# A minibinder at the surface of a bacterial nucleotidyltransferase domain

The target is a bacterial protein containing a polymerase nucleotidyl transferase domain, and the sequence used may be only part of it.

Target sequence: MSIADIKNKLRPLFEAYGIIYAGVFGSVSRGEDLPDSDVDILVRLGKPMGMFSYMRLVHAIEDLLGRRVDMVTEKGLSKFVRPYVMPELKTIYERVMDVPILKTHLIKLNKISLTTK

Starting binder, 69 residues: MNFREHDLLLKLYNFASSKLEGEIVEAYFEPGDDGIYILYVRDSKGKRFRFSFKQLDDPNEAKFLSIEQ

Predicted structure:
Amino acid sequence: MSIADIKNKLRPLFEAYGIIYAGVFGSVSRGEDLPDSDVDILVRLGKPMGMFSYMRLVHAIEDLLGRRVDMVTEKGLSKFVRPYVMPELKTIYERVMDVPILKTHLIKLNKISLTTK
Amino acid sequence: MNFREHDLLLKLYNFASSKLEGEIVEAYFEPGDDGIYILYVRDSKGKRFRFSFKQLDDPNEAKFLSIEQ
Repeated sequence: MSIADIKNKLRPLFEAYGIIYAGVFGSVSRGEDLPDSDVDILVRLGKPMGMFSYMRLVHAIEDLLGRRVDMVTEKGLSKFVRPYVMPELKTIYERVMDVPILKTHLIKLNKISLTTK
Repeated sequence: MNFREHDLLLKLYNFASSKLEGEIVEAYFEPGDDGIYILYVRDSKGKRFRFSFKQLDDPNEAKFLSIEQ
């Protein structure tokens, strides 16, 4: 299973559920996965997430990939496991920053109006 | 790895349910720094609660810290 295929299939789900970052790790990231291997996914939430929405997202990803998914939030990744996950993490989704924030930053560089928070 | 975050979340939800007189009708979670989990709950009587938990060294286990309304 290729990273490119995963990206293409999952983008609409991550957008719909408000995920701001997703990456794969484990055997899929290393190119060592078997057809029945779990897919390990790390996500970053932009805001508190509904518990049933989170579970629906996991199941929807499993349905699209046809494989069991182990999903974990970045902050839910234990300190004992983190050093082994982060070096092999491969990005599959990252939300683009809001255009107003970028536009305000550019205006500030040109001495027009200051940004707000 | 032998950790499934949604399994932990179900444990926290069940604990919160056991502490409330009303039924939970809405639940949101927020993972925090240092293994902290926050569960935001609204019950059938319209009351809102904020449960805090600390994940233990075994990531499948957590202890209850506090409840706020």

The site on the target includes a loop bearing Pro48, Met49 and Gly50, a helix presenting Met51, Phe52, Tyr54 and Met55, and a strand running from Val69 to Thr73. Lys75, Lys79 and Phe80 follow that strand.

All structures and binding effects described here come from computation, not measurement. Each step alters the baseline, the best design up to that point.

## 1. Gly32 to Leu

Binder Gly32, in the first strand, only grazes target Lys75. With leucine here, the design is predicted to bind far better, and it becomes the baseline. Leu32 also just brushes Lys75, so the contacts do not explain the gain. Replacing flexible glycine may steady the strand.

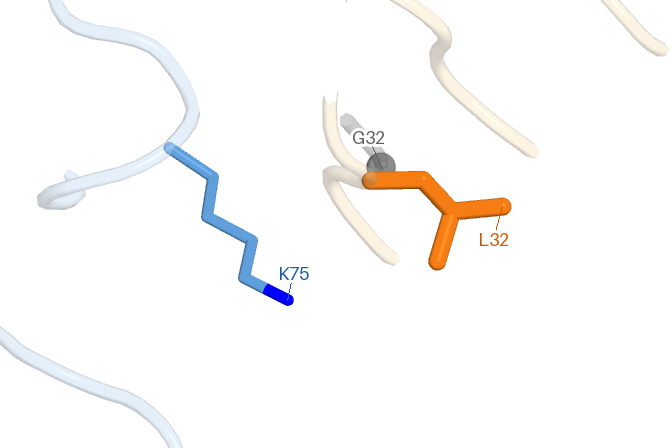
Gly32 to Leu beside target Lys75, with the old residue in gray, the new side chain in orange and the target in blue. Only one of the repeated predictions is pictured each time, with dashes for its possible hydrogen bonds; the text counts only contacts that most of the models share.

## 2. Arg4 to Glu

Arg4, in the binder's opening loop, forms salt bridges with target Glu62 and Asp70 and a hydrogen bond to the backbone of Val69. Predicted affinity decreases sharply with glutamate, and the baseline stands. The variant cannot be placed reliably on the target. Reversing the charge probably removes an attraction and sets one carboxylate against others.

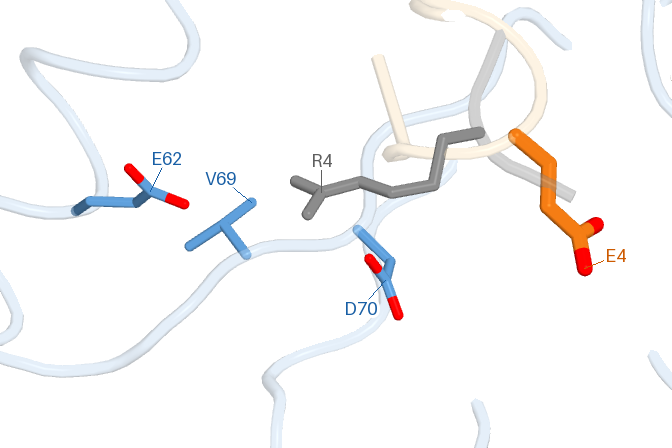
Arg4 to Glu, superposed on the baseline, with target Glu62, Val69 and Asp70.

## 3. His6 to Pro

Near the start of the binder's first helix, His6 rests against target Tyr54. The substitution is expected to enhance affinity and is carried forward. Pro6 keeps the Tyr54 contact. Proline disrupts the middle of a helix but often suits its first turn, where it may fix the backbone while offering the tyrosine a nonpolar ring.

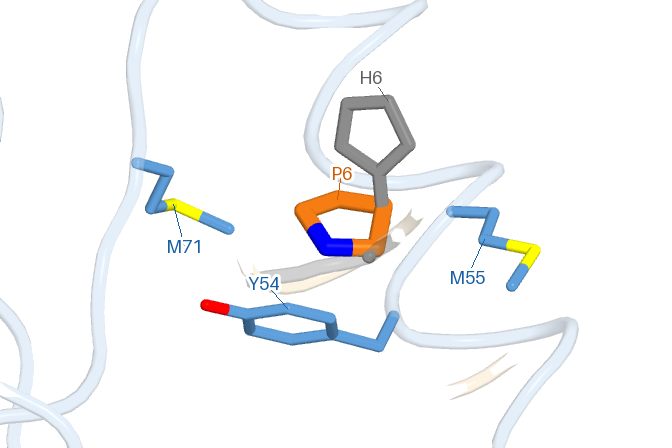
His6 to Pro near target Tyr54, Met55 and Met71.

## 4. Phe29 to His

Phe29, in the binder's first strand, nestles among target Leu45, Met49, Met51, Tyr54 and Thr73, and its backbone hydrogen-bonds to that of Met49. The histidine variant is predicted to bind much worse and is set aside. No dependable binding arrangement emerges. A smaller, polar ring is probably a poor match for this largely hydrophobic pocket.

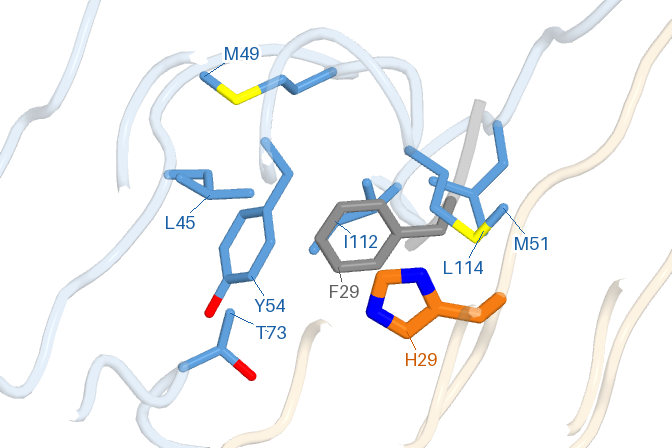
Phe29 to His among target Leu45, Met49, Met51, Tyr54 and Thr73.

## 5. Asp33 to Glu

Binder Asp33, further along the same strand, makes a salt bridge with target Lys75. Predicted affinity is essentially unchanged with glutamate, so the baseline keeps aspartate. Glu33 forms the same bridge, suggesting that the long, flexible lysine can meet a carboxylate at either reach.

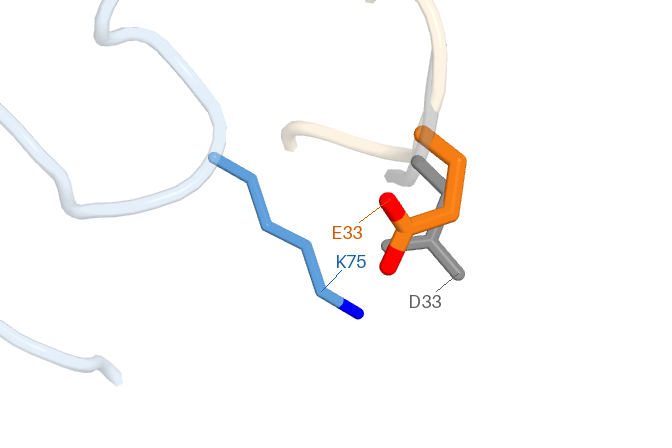
Asp33 to Glu beside target Lys75.

## 6. Asn2 to Pro

Asn2, in the binder's opening loop, has no persistent contact with the target. The proline variant is predicted to bind about as well and is not adopted. Pro2 likewise finds no partner. Binder Met1 loses its contact with target Val72, apparently at little cost.

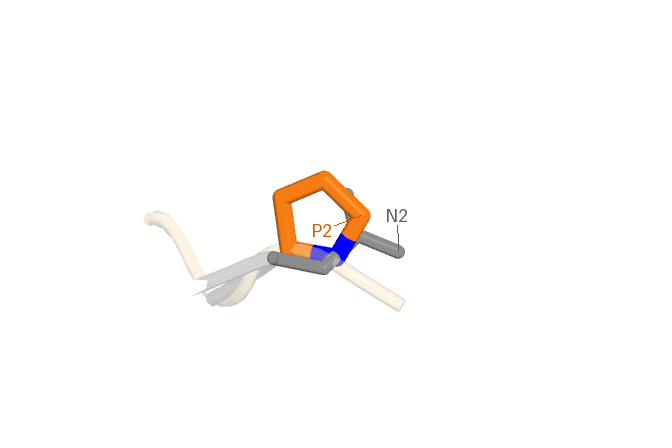
Asn2 to Pro, with no target residue near enough to be drawn.

## 7. Glu5 to Phe

Glu5, in the binder's first helix, hydrogen-bonds to target Tyr54 and to both the side chain and backbone of Thr73, while lying against Val72 and Thr73. Phenylalanine is expected to reduce affinity greatly, and Glu5 stays.

Phe5 touches target Tyr54, Met71 and Val72, and its backbone hydrogen-bonds to Asp70. Elsewhere, binder Pro6 reaches target Val58, and binder Asp34 bonds to the backbones of Lys75 and Lys79. However, binder Met1 and Phe3 leave Val72, and Arg4 loses its salt bridge with Asp70. The new contacts seem unable to make up for the polar ones that are lost.

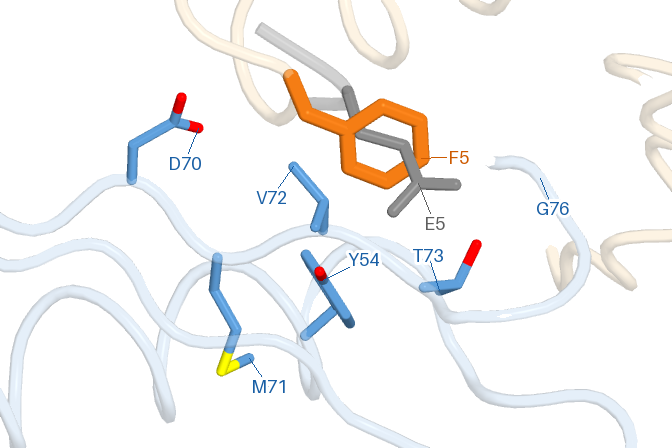
Glu5 to Phe near target Tyr54, Asp70, Met71, Val72 and Thr73.

## 8. Ala27 to Ile

Ala27, in the binder's first strand, touches target Met51, and their backbones share a hydrogen bond. A steep decrease in predicted affinity follows, so alanine remains. The position of the variant on the target is uncertain. Where backbones approach this closely, a branched side chain probably lacks room.

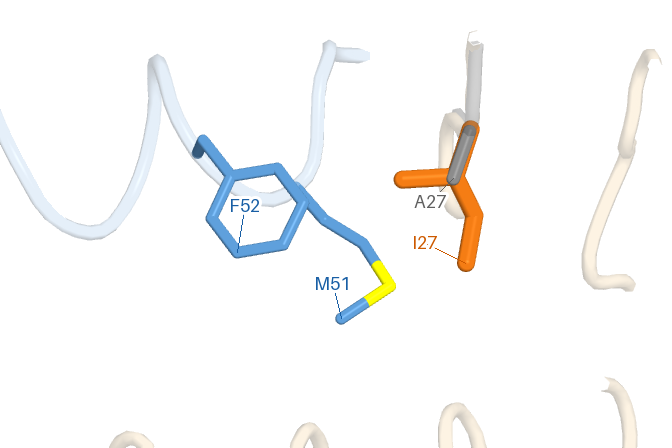
Ala27 to Ile, superposed on the baseline, with target Met51 and Phe52.

## 9. Arg4 to Tyr

In the current baseline, binder Arg4 pairs with target Asp70 while lying near the positively charged Arg68. With tyrosine, the design is predicted to bind far worse, and arginine is retained. No convincing complex is found. Since both a neutral and an acidic replacement fare badly, the attraction to Asp70 appears to outweigh any repulsion from Arg68.

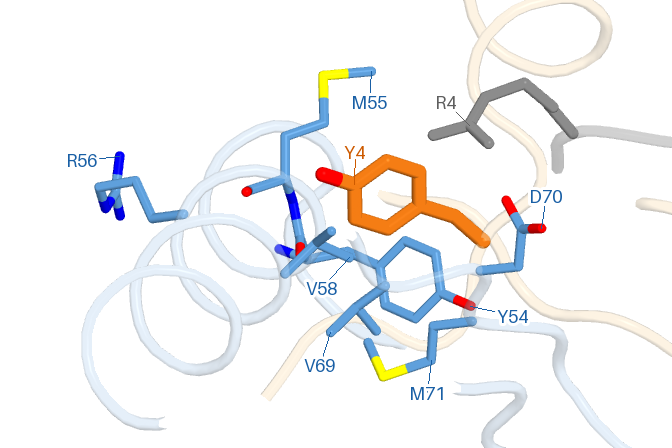
Arg4 to Tyr, superposed on the baseline, with target Tyr54, Val69, Asp70 and Met71 among its surroundings.

## 10. Glu5 to Ala

Alanine removes the carboxylate of binder Glu5, the hydrogen-bonding partner of target Tyr54 and Thr73. Predicted affinity decreases severely, and the baseline holds. The variant has no well-defined placement. Small and large nonpolar residues both do poorly here, which points to the missing hydrogen bonds as the common cause.

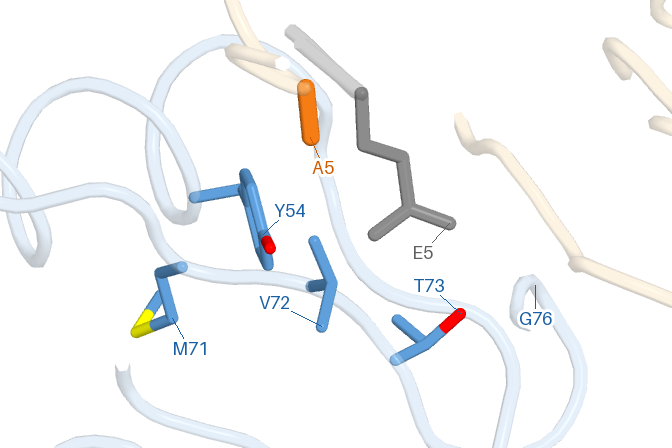
Glu5 to Ala near target Tyr54, Val72 and Thr73.

## 11. Asp57 to Glu

Asp57, in a later loop of the binder, lies against target Phe80. The substitution is expected to leave affinity much as it is and is not kept. Glu57 makes no lasting contact with the target, so the Phe80 contact probably contributes little.

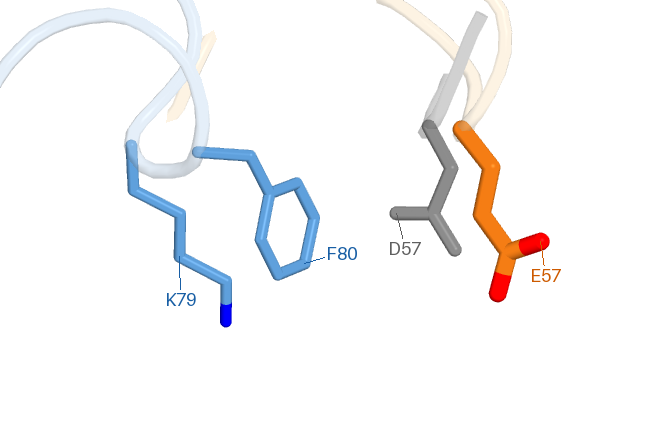
Asp57 to Glu near target Lys79 and Phe80.

## 12. Pro6 to Ala

Binder Pro6, introduced in step 3, sits against target Tyr54. The alanine variant is predicted to bind much worse, so proline stays. How the variant would meet the target is unclear. Although alanine favors helices, it offers less surface than histidine or proline and lacks proline's backbone restraint, and either difference could matter.

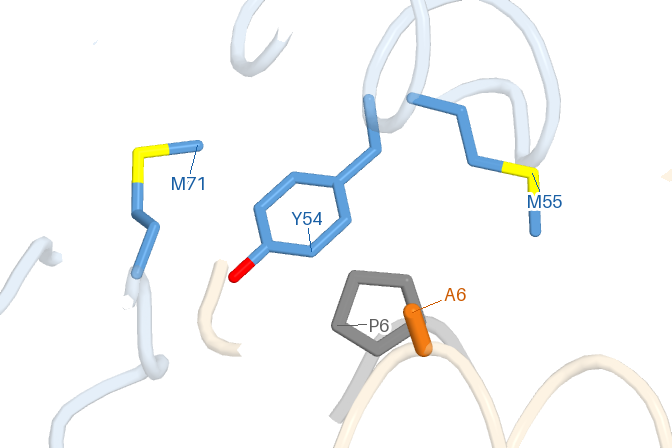
Pro6 to Ala, superposed on the baseline, with target Tyr54, Met55 and Met71.

## 13. Met1 to Ile

The binder's first residue, Met1, touches target Phe25 and Val72. Isoleucine is expected to reduce affinity substantially and is discarded. Ile1 keeps Phe25 but loses Val72, and the binder shifts on the target. Losing Val72 costs little in step 6, so the shift, perhaps caused by the shorter, branched side chain, is the likelier explanation.

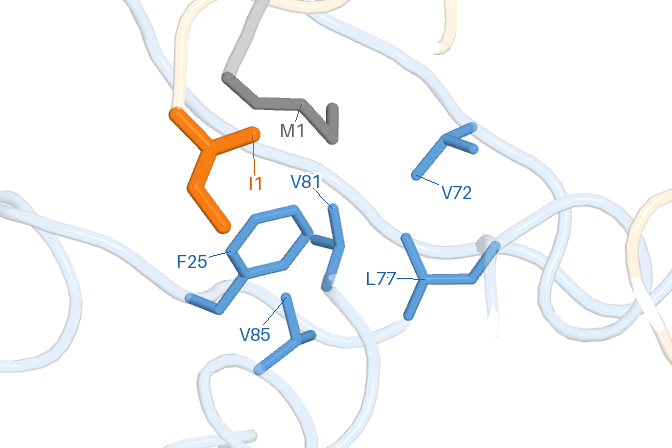
Met1 to Ile near target Phe25, Val72, Leu77, Val81 and Val85.

## 14. Leu8 to Phe

Leu8 belongs to the binder's first helix and does not consistently touch the target. Predicted affinity increases with phenylalanine, and this design becomes the baseline. Phe8 has no steady target partner either, so the contacts offer no explanation. The ring may improve packing within the binder and help position the helix.

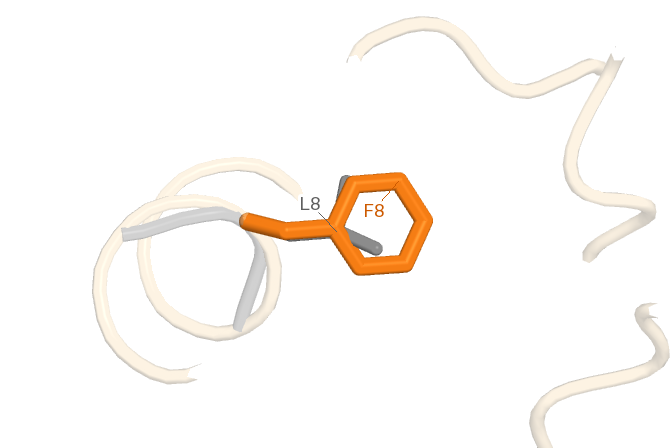
Leu8 to Phe, with no target residue near enough to be drawn.

## 15. Phe29 to Leu

Leucine replaces the aromatic ring that binder Phe29 places among target Leu45, Met49, Met51, Tyr54 and Thr73. This variant is predicted to bind far worse, and Phe29 remains. It settles into no reliable arrangement. Leucine is nonpolar and histidine is aromatic, yet neither serves, suggesting that the pocket needs the size, flatness and hydrophobicity of phenylalanine together.

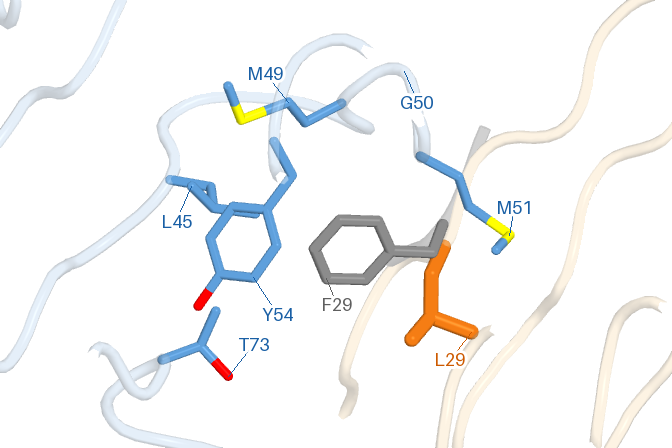
Phe29 to Leu, superposed on the baseline, with target Leu45, Met49, Met51, Tyr54 and Thr73.

## 16. Leu39 to Phe

From the binder's second strand, Leu39 contacts target Met51. Predicted affinity hardly moves, and the baseline keeps leucine. Phe39 still touches Met51, while binder Leu10 gains a contact with Met51 and Asp33 lies against target Lys75. The position seems to accept either hydrophobic residue, and the added contacts bring no evident benefit.

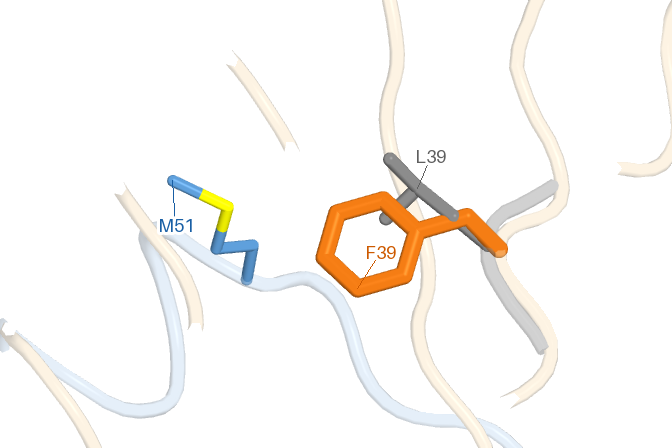
Leu39 to Phe beside target Met51.

## 17. Glu30 to Phe

Glu30, in the binder's first strand, rests on target Pro48. The substitution is expected to reduce affinity by a wide margin and is not adopted. Phe30 spreads across target Leu45, Gly46, Lys47 and Pro48, and the binder moves from its earlier position. Accommodating the ring may disturb better interactions nearby.

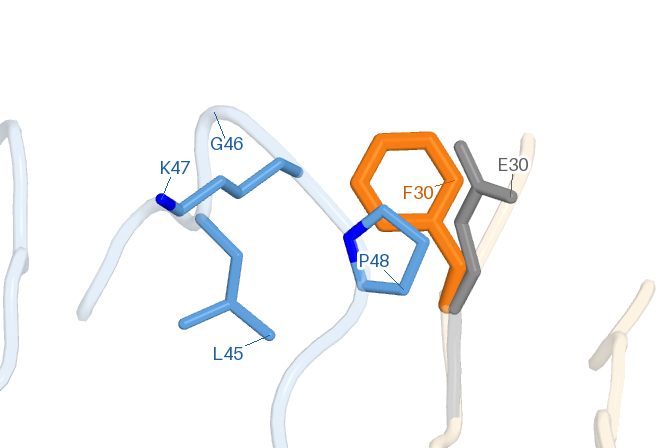
Glu30 to Phe beside target Leu45, Gly46, Lys47 and Pro48.

## The resulting design

The best design overall is that of step 14, combining Gly32 to Leu, His6 to Pro and Leu8 to Phe. It is predicted to bind far better than the starting binder, and its interface is modelled with confidence.

Final sequence: MNFREPDFLLKLYNFASSKLEGEIVEAYFEPLDDGIYILYVRDSKGKRFRFSFKQLDDPNEAKFLSIEQ

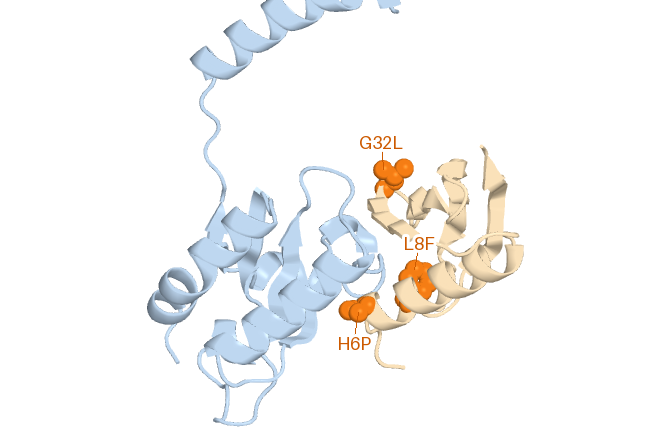
The final complex, with the target in pale blue, the binder in pale orange and the substituted side chains as orange spheres.

## What the target wants

The predictions favor a binder strand that hydrogen-bonds to the backbones of target Met49 and Met51, with small Ala27 at the close approach and Phe29 in the hydrophobic pocket. Beside it, they favor Glu5 as a hydrogen-bond acceptor for target Tyr54 and Thr73, and positively charged Arg4 opposite Asp70. Binder Pro6, Leu9, Leu10 and Tyr13 cover the target helix from Met51 to Met55, although only position 6 among these is varied here.

Proline at binder position 6, leucine at 32 and phenylalanine at 8 are also favored, possibly because they shape the binder itself. There is more latitude at positions 33 and 57, which accept either acidic residue, at 39, which accepts leucine or phenylalanine, and at 2, which tolerates proline.

The predictions argue against removing the charge at binder position 4 or 5, trimming Pro6 to alanine, or placing histidine or leucine at 29. They also disfavor branched isoleucine at 1 or 27 and a bulky ring at 30. Preserving the central pocket and its polar anchors appears to matter more than adding contacts around them.